Client: Which surface of the target does this binder cover?

Consultant: The target is an acetyltransferase domain-containing protein. The binder covers one face of a helix, plus a nearby stretch close to the start of the chain. The structures and the changes in binding are all computed, with no measurement to confirm them.

Client: These are the sequences.

Target: MGIVVRRITCREAWENPAWPKIVKEYGEDVRYPDLEPDPDYQEYLWLEIKGTLHSVGAFDDDRLVGFVNYVTTTIPHFKAKRLASSESLWVDLDYRKGGVGRALIEAAERFAKEDGCYGFYWGVKKGTRAEKLFEKVATPMNVLFWKKL

Starting binder: GIGDEEIAEKVRRALKELSESKDPIERLIAQHVLTFLEEAVSGGPGAEEAEEALRGFVKYHEAFPETFEKEKEEWEALVELLKELLA

Binder Phe64, in a loop, rests against target Thr9. Say whether F64L raises binding.

Consultant: It doesn't; predicted binding falls steeply, and the model can no longer place the binder reliably. Leucine is still hydrophobic, so the flat aromatic ring may be what matters here.

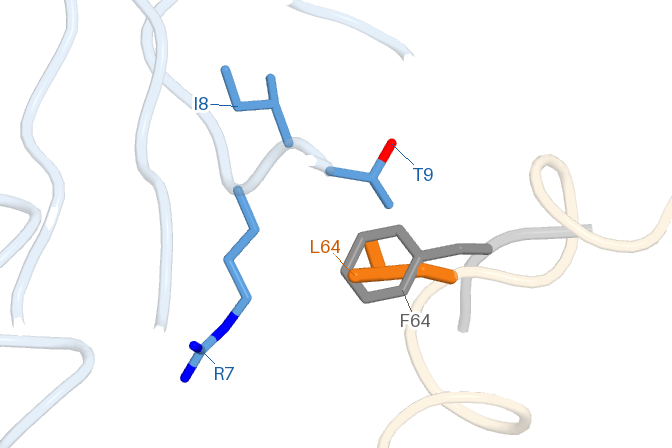
Close-up of F64L with target Arg7, Ile8 and Thr9, showing the old side chain in gray, the new one in orange and target residues in blue. Each close-up shows one of several predicted models, with close polar atoms joined by dashes; the description keeps to bonds found in a majority of the models.

Client: Val33, in the binder's second helix, only grazes target Ile49. Does the V33L variant show enhanced affinity over the starting design?

Consultant: No, predicted affinity is diminished. Leu33 makes no stable target contact. Binder Glu26 loses its salt bridge to target Arg11, binder Leu28 leaves target Leu45, and binder Lys70 approaches the similarly charged Arg11. The larger side chain may shift how the binder sits.

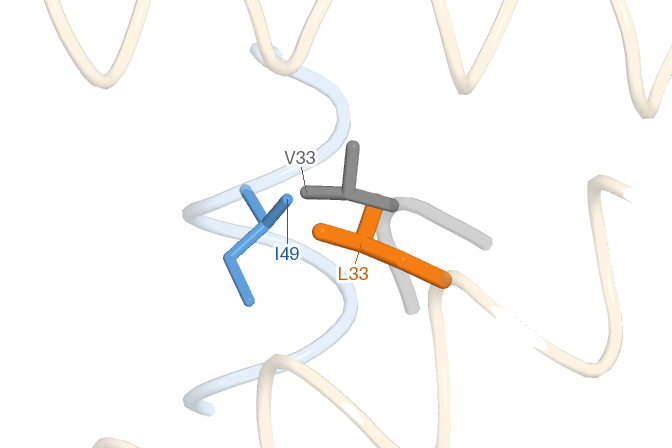
Close-up of V33L with target Ile49.

Client: Leu28, in the same helix, lies against target Gln42 and Leu45. Assess whether L28Y is likely to gain or lose affinity.

Consultant: It is likely to lose affinity. Tyr28 keeps both contacts and hydrogen bonds to the Gln42 backbone, but binder Ile29 loses Leu45, and binder Ile25 trades target Trp14 for Leu45. Rearranging the neighbors probably costs more than the new bond returns.

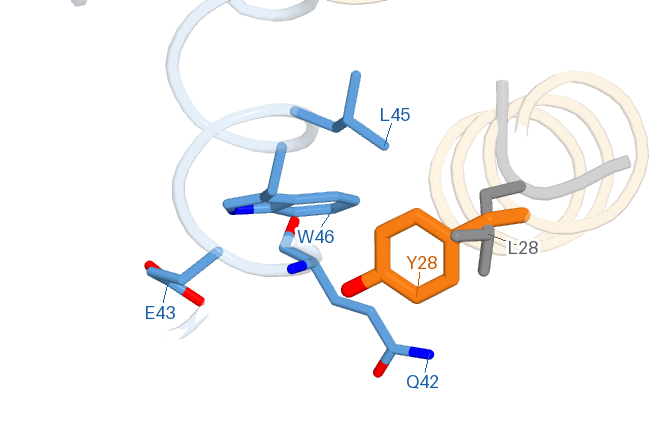
Close-up of L28Y with target Gln42, Glu43, Leu45 and Trp46.

Client: Binder Glu26, also in that helix, forms a salt bridge with target Arg11. Would E26R make the binder better?

Consultant: Probably not; it looks much worse in the prediction, with no dependable bound arrangement. The replacement reverses the charge, plausibly turning attraction to Arg11 into repulsion.

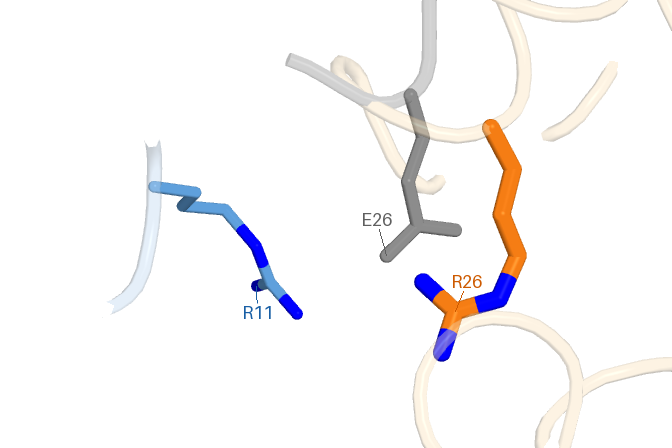
Close-up of E26R with target Arg11.

Client: Next door, binder Ile25 touches target Arg11 and Trp14. Would I25A strengthen how the binder grips the target?

Consultant: No, it weakens the predicted grip, and the binder's placement becomes uncertain. Alanine's single methyl group is probably too short to reach that surface.

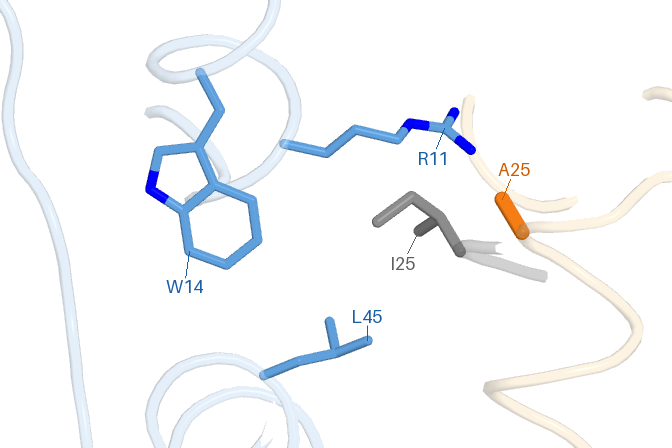
Close-up of I25A with target Arg11, Trp14 and Leu45.

Client: Thr67, in a binder loop, hydrogen bonds to target Thr9 and lies against Arg11, with a backbone hydrogen bond there too. Say whether T67E raises binding.

Consultant: It does, by a large predicted margin, making this the best design so far. Glu67 gives up the backbone bond but keeps the hydrogen bond to Thr9, touches both residues and forms a salt bridge with Arg11. That charge pairing is a likely reason for the gain.

The wider interface also adjusts. Binder Ala53 meets target Lys50, and binder Phe57 forms a backbone-to-backbone hydrogen bond with target Ile49. Meanwhile, binder Glu26 loses its bridge to Arg11 and Ile25 leaves Trp14. Candidates now carry T67E.

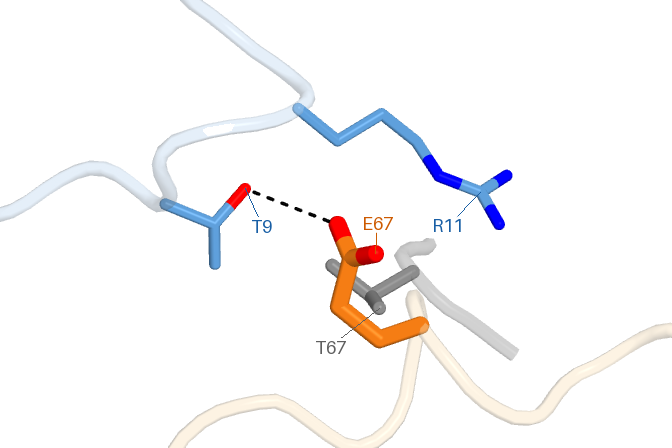
Close-up of T67E with target Thr9 and Arg11.

Client: Take Phe57, in the binder's third helix, with that backbone bond to target Ile49. Does F57H show enhanced affinity over the best design so far?

Consultant: No, predicted affinity is greatly diminished, and no trustworthy complex emerges. Histidine could make the same backbone bond, so that contact doesn't explain it. The more hydrophobic phenylalanine may support the binder's own fold.

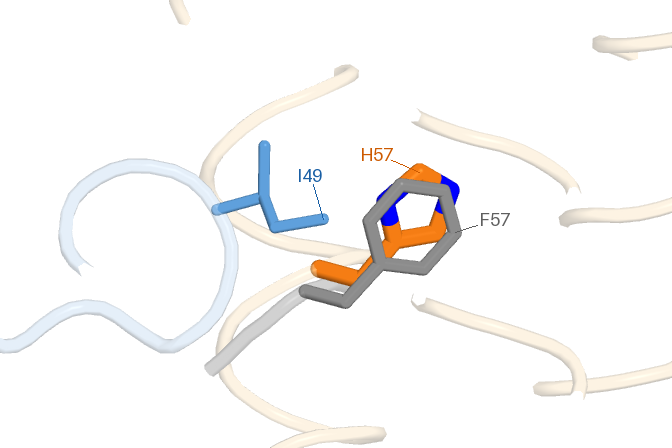
Close-up of F57H with target Ile49.

Client: Binder Ile25 now touches target Arg11 and Leu45. Assess whether I25V is likely to gain or lose affinity.

Consultant: Likely neither; affinity probably holds. Val25 keeps Arg11 and loses Leu45. Taken with the alanine result, this suggests that a branched hydrophobic side chain provides enough bulk. Ile25 stays.

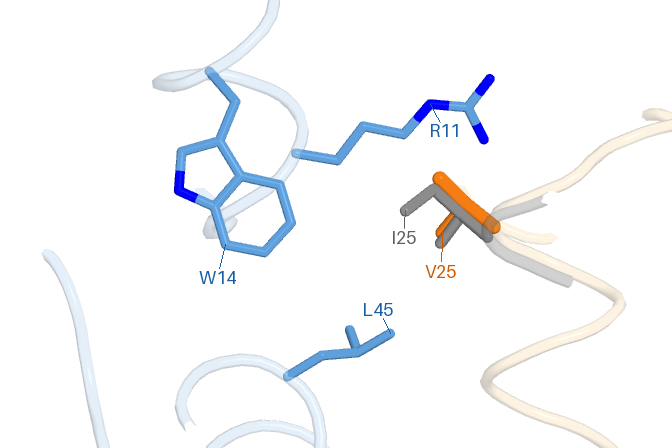
Close-up of I25V with target Arg11, Trp14 and Leu45.

Client: Glu66, in a binder loop, sits near target Glu12, another negative charge. Would E66R make the binder better?

Consultant: Probably not; predicted binding looks unchanged. The like-charge pairing disappears, but Arg66 finds no lasting partner on the target. The original repulsion may have been weak, perhaps screened by water.

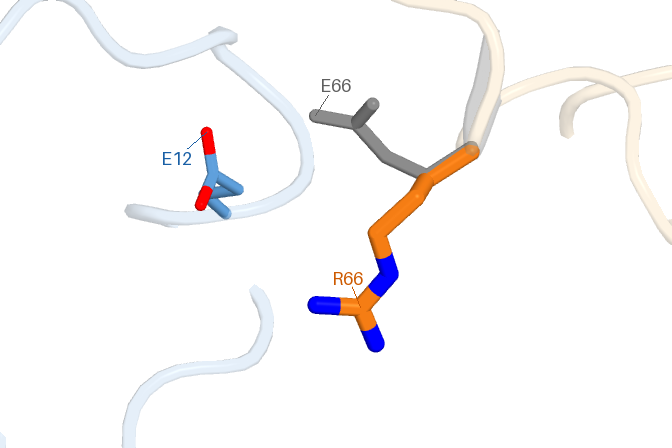
Close-up of E66R with target Glu12.

Client: Phe36, in the binder's second helix, nestles against target Trp46, Ile49 and Lys50. Would F36D strengthen the grip?

Consultant: No, the modelled grip weakens. Asp36 touches and hydrogen bonds to Trp46 but loses the other two, and binder His32 loses contact with target Leu45. A short, charged side chain seems a poor substitute for a ring covering this largely nonpolar patch.

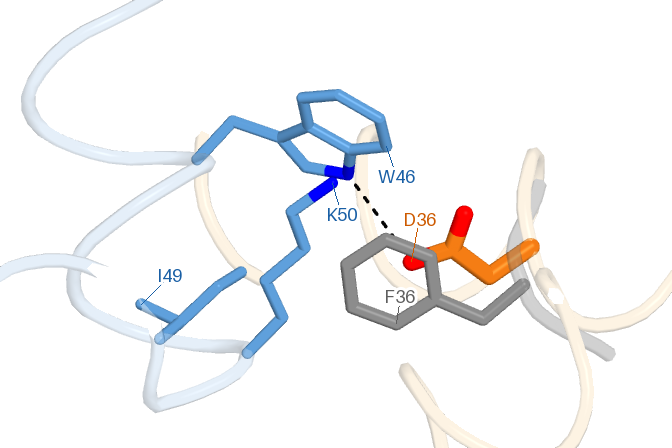
Close-up of F36D with target Trp46, Ile49 and Lys50.

Client: Asp23, in a binder loop, forms a salt bridge with target Arg11. Say whether D23S raises binding.

Consultant: It doesn't; it lowers predicted binding. Neutral Ser23 has no persistent contact with the target. Arg11 apparently benefits from this acidic partner even with binder Glu67 present.

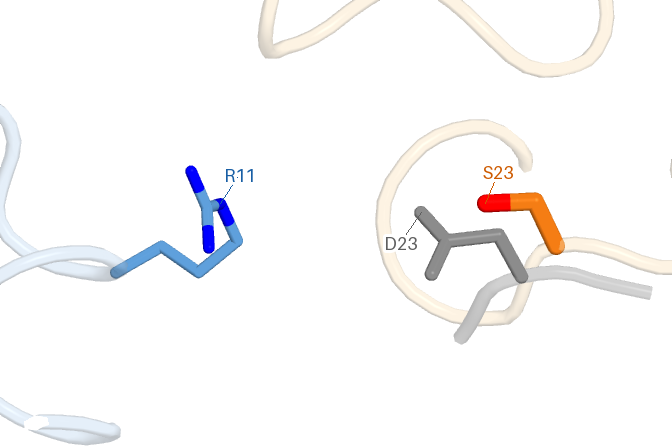
Close-up of D23S with target Arg11.

Client: Binder Val33 still just brushes target Ile49. Does V33T show enhanced affinity over the best design so far?

Consultant: No, computed affinity is diminished. Thr33 brushes Ile49 just as lightly, so the contacts offer no explanation. Threonine has nearly valine's shape but carries a hydroxyl, which hints that the position prefers to be nonpolar.

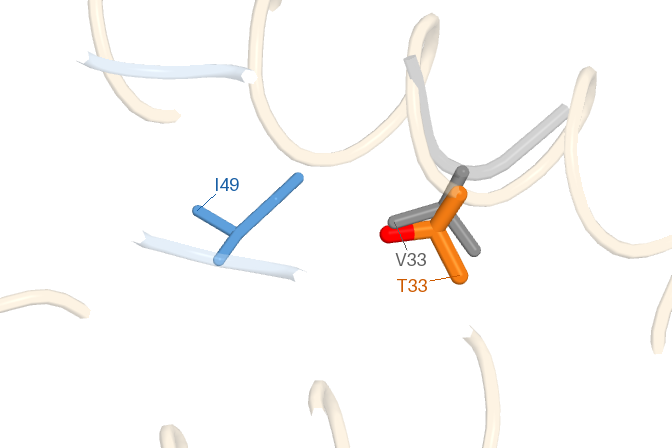
Close-up of V33T with target Ile49.

Client: Binder Phe64 now lies along target Arg7, Ile8 and Thr9. Assess whether F64Y is likely to gain or lose affinity.

Consultant: Likely neither; predicted affinity holds, although Tyr64 touches only Thr9. Tolerating tyrosine here, after the loss with leucine in the starting design, fits a preference for an aromatic ring. Phe64 stays.

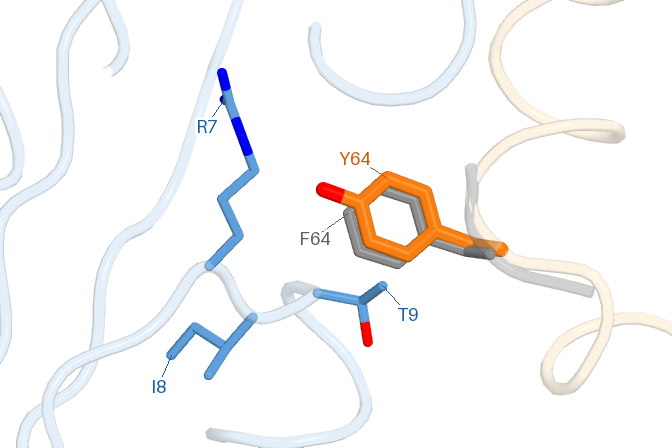
Close-up of F64Y with target Arg7, Ile8 and Thr9.

Client: The binder's own Glu49, in its third helix, has no consistent target contact. Would E49D make the binder better?

Consultant: Probably not; it looks unchanged in the prediction. Asp49 doesn't engage the target either, so shortening the side chain while keeping its charge presumably alters little.

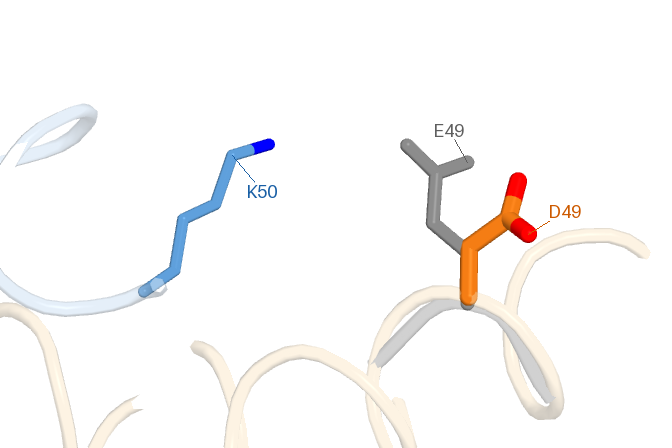
Close-up of E49D with target Lys50.

Client: Binder Tyr60, in that helix, touches target Thr9, Glu48 and Ile49 and hydrogen bonds to Glu48. Would Y60F strengthen the grip?

Consultant: No, predicted binding stays roughly where it was. Phe60 loses the hydrogen bond but still touches all three, suggesting that the hydroxyl adds little to what the ring provides. Tyr60 stays.

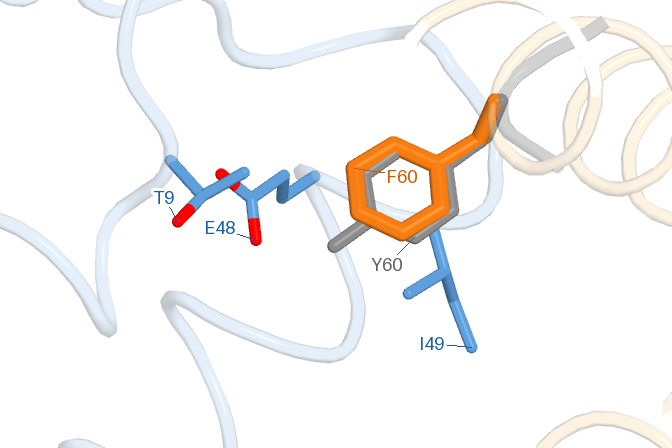
Close-up of Y60F with target Thr9, Glu48 and Ile49.

Client: Return to binder Val33 and its glancing contact with target Ile49. Say whether V33L raises binding now that T67E is present.

Consultant: It doesn't; it lowers predicted binding, this time sharply. Leu33 again has no stable target contact. Losing so light a touch hardly explains that. Together with threonine, it suggests a tight space suited to a small nonpolar side chain.

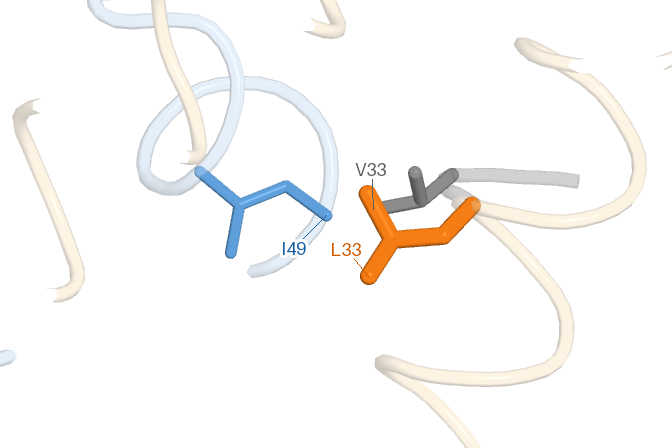
Close-up of V33L with target Ile49.

Client: His32, in the binder's second helix, hydrogen bonds to the backbone of target Gln42 and touches Leu45, Trp46 and Ile49. Does H32F show enhanced affinity over the best design so far?

Consultant: Yes, predicted affinity is enhanced, and the replacement is kept. Phe32 gives up the hydrogen bond but lies against all four residues. A nonpolar ring probably suits this hydrophobic helix face better than histidine does.

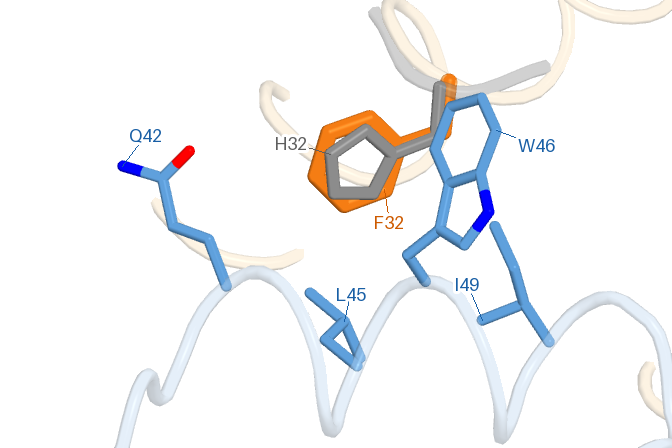
Close-up of H32F with target Gln42, Leu45, Trp46 and Ile49.

Client: Which design comes out best overall?

Consultant: The one carrying H32F/T67E. It is predicted to bind far better than the starting design, with a confidently modelled interface.

Final binder: GIGDEEIAEKVRRALKELSESKDPIERLIAQFVLTFLEEAVSGGPGAEEAEEALRGFVKYHEAFPEEFEKEKEEWEALVELLKELLA

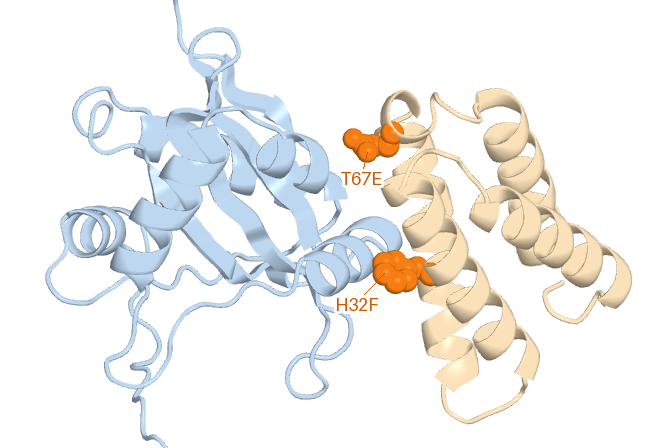
The whole final complex, with the target in pale blue, the binder in pale orange and the side chains that differ from the start as orange spheres.

Client: So what does this target want from a binder?

Consultant: The predictions favor hydrophobic cover for target Leu45, Trp46 and Ile49, with phenylalanine at binder positions 32 and 36 and leucine at 28. Around target Arg11, they favor acidic partners at binder 23 and 67, with isoleucine or valine at 25. They also favor phenylalanine or tyrosine at binder 60 and 64, near target Thr9, and keeping binder Val33 and Phe57 although their side chains show little target contact.

They disfavor arginine at binder 26, losing the charge at 23, alanine at 25, leucine at 64, and a larger or more polar residue at 33. They also disfavor chasing a hydrogen bond at the expense of nonpolar contact, as with tyrosine at 28 or aspartate at 36.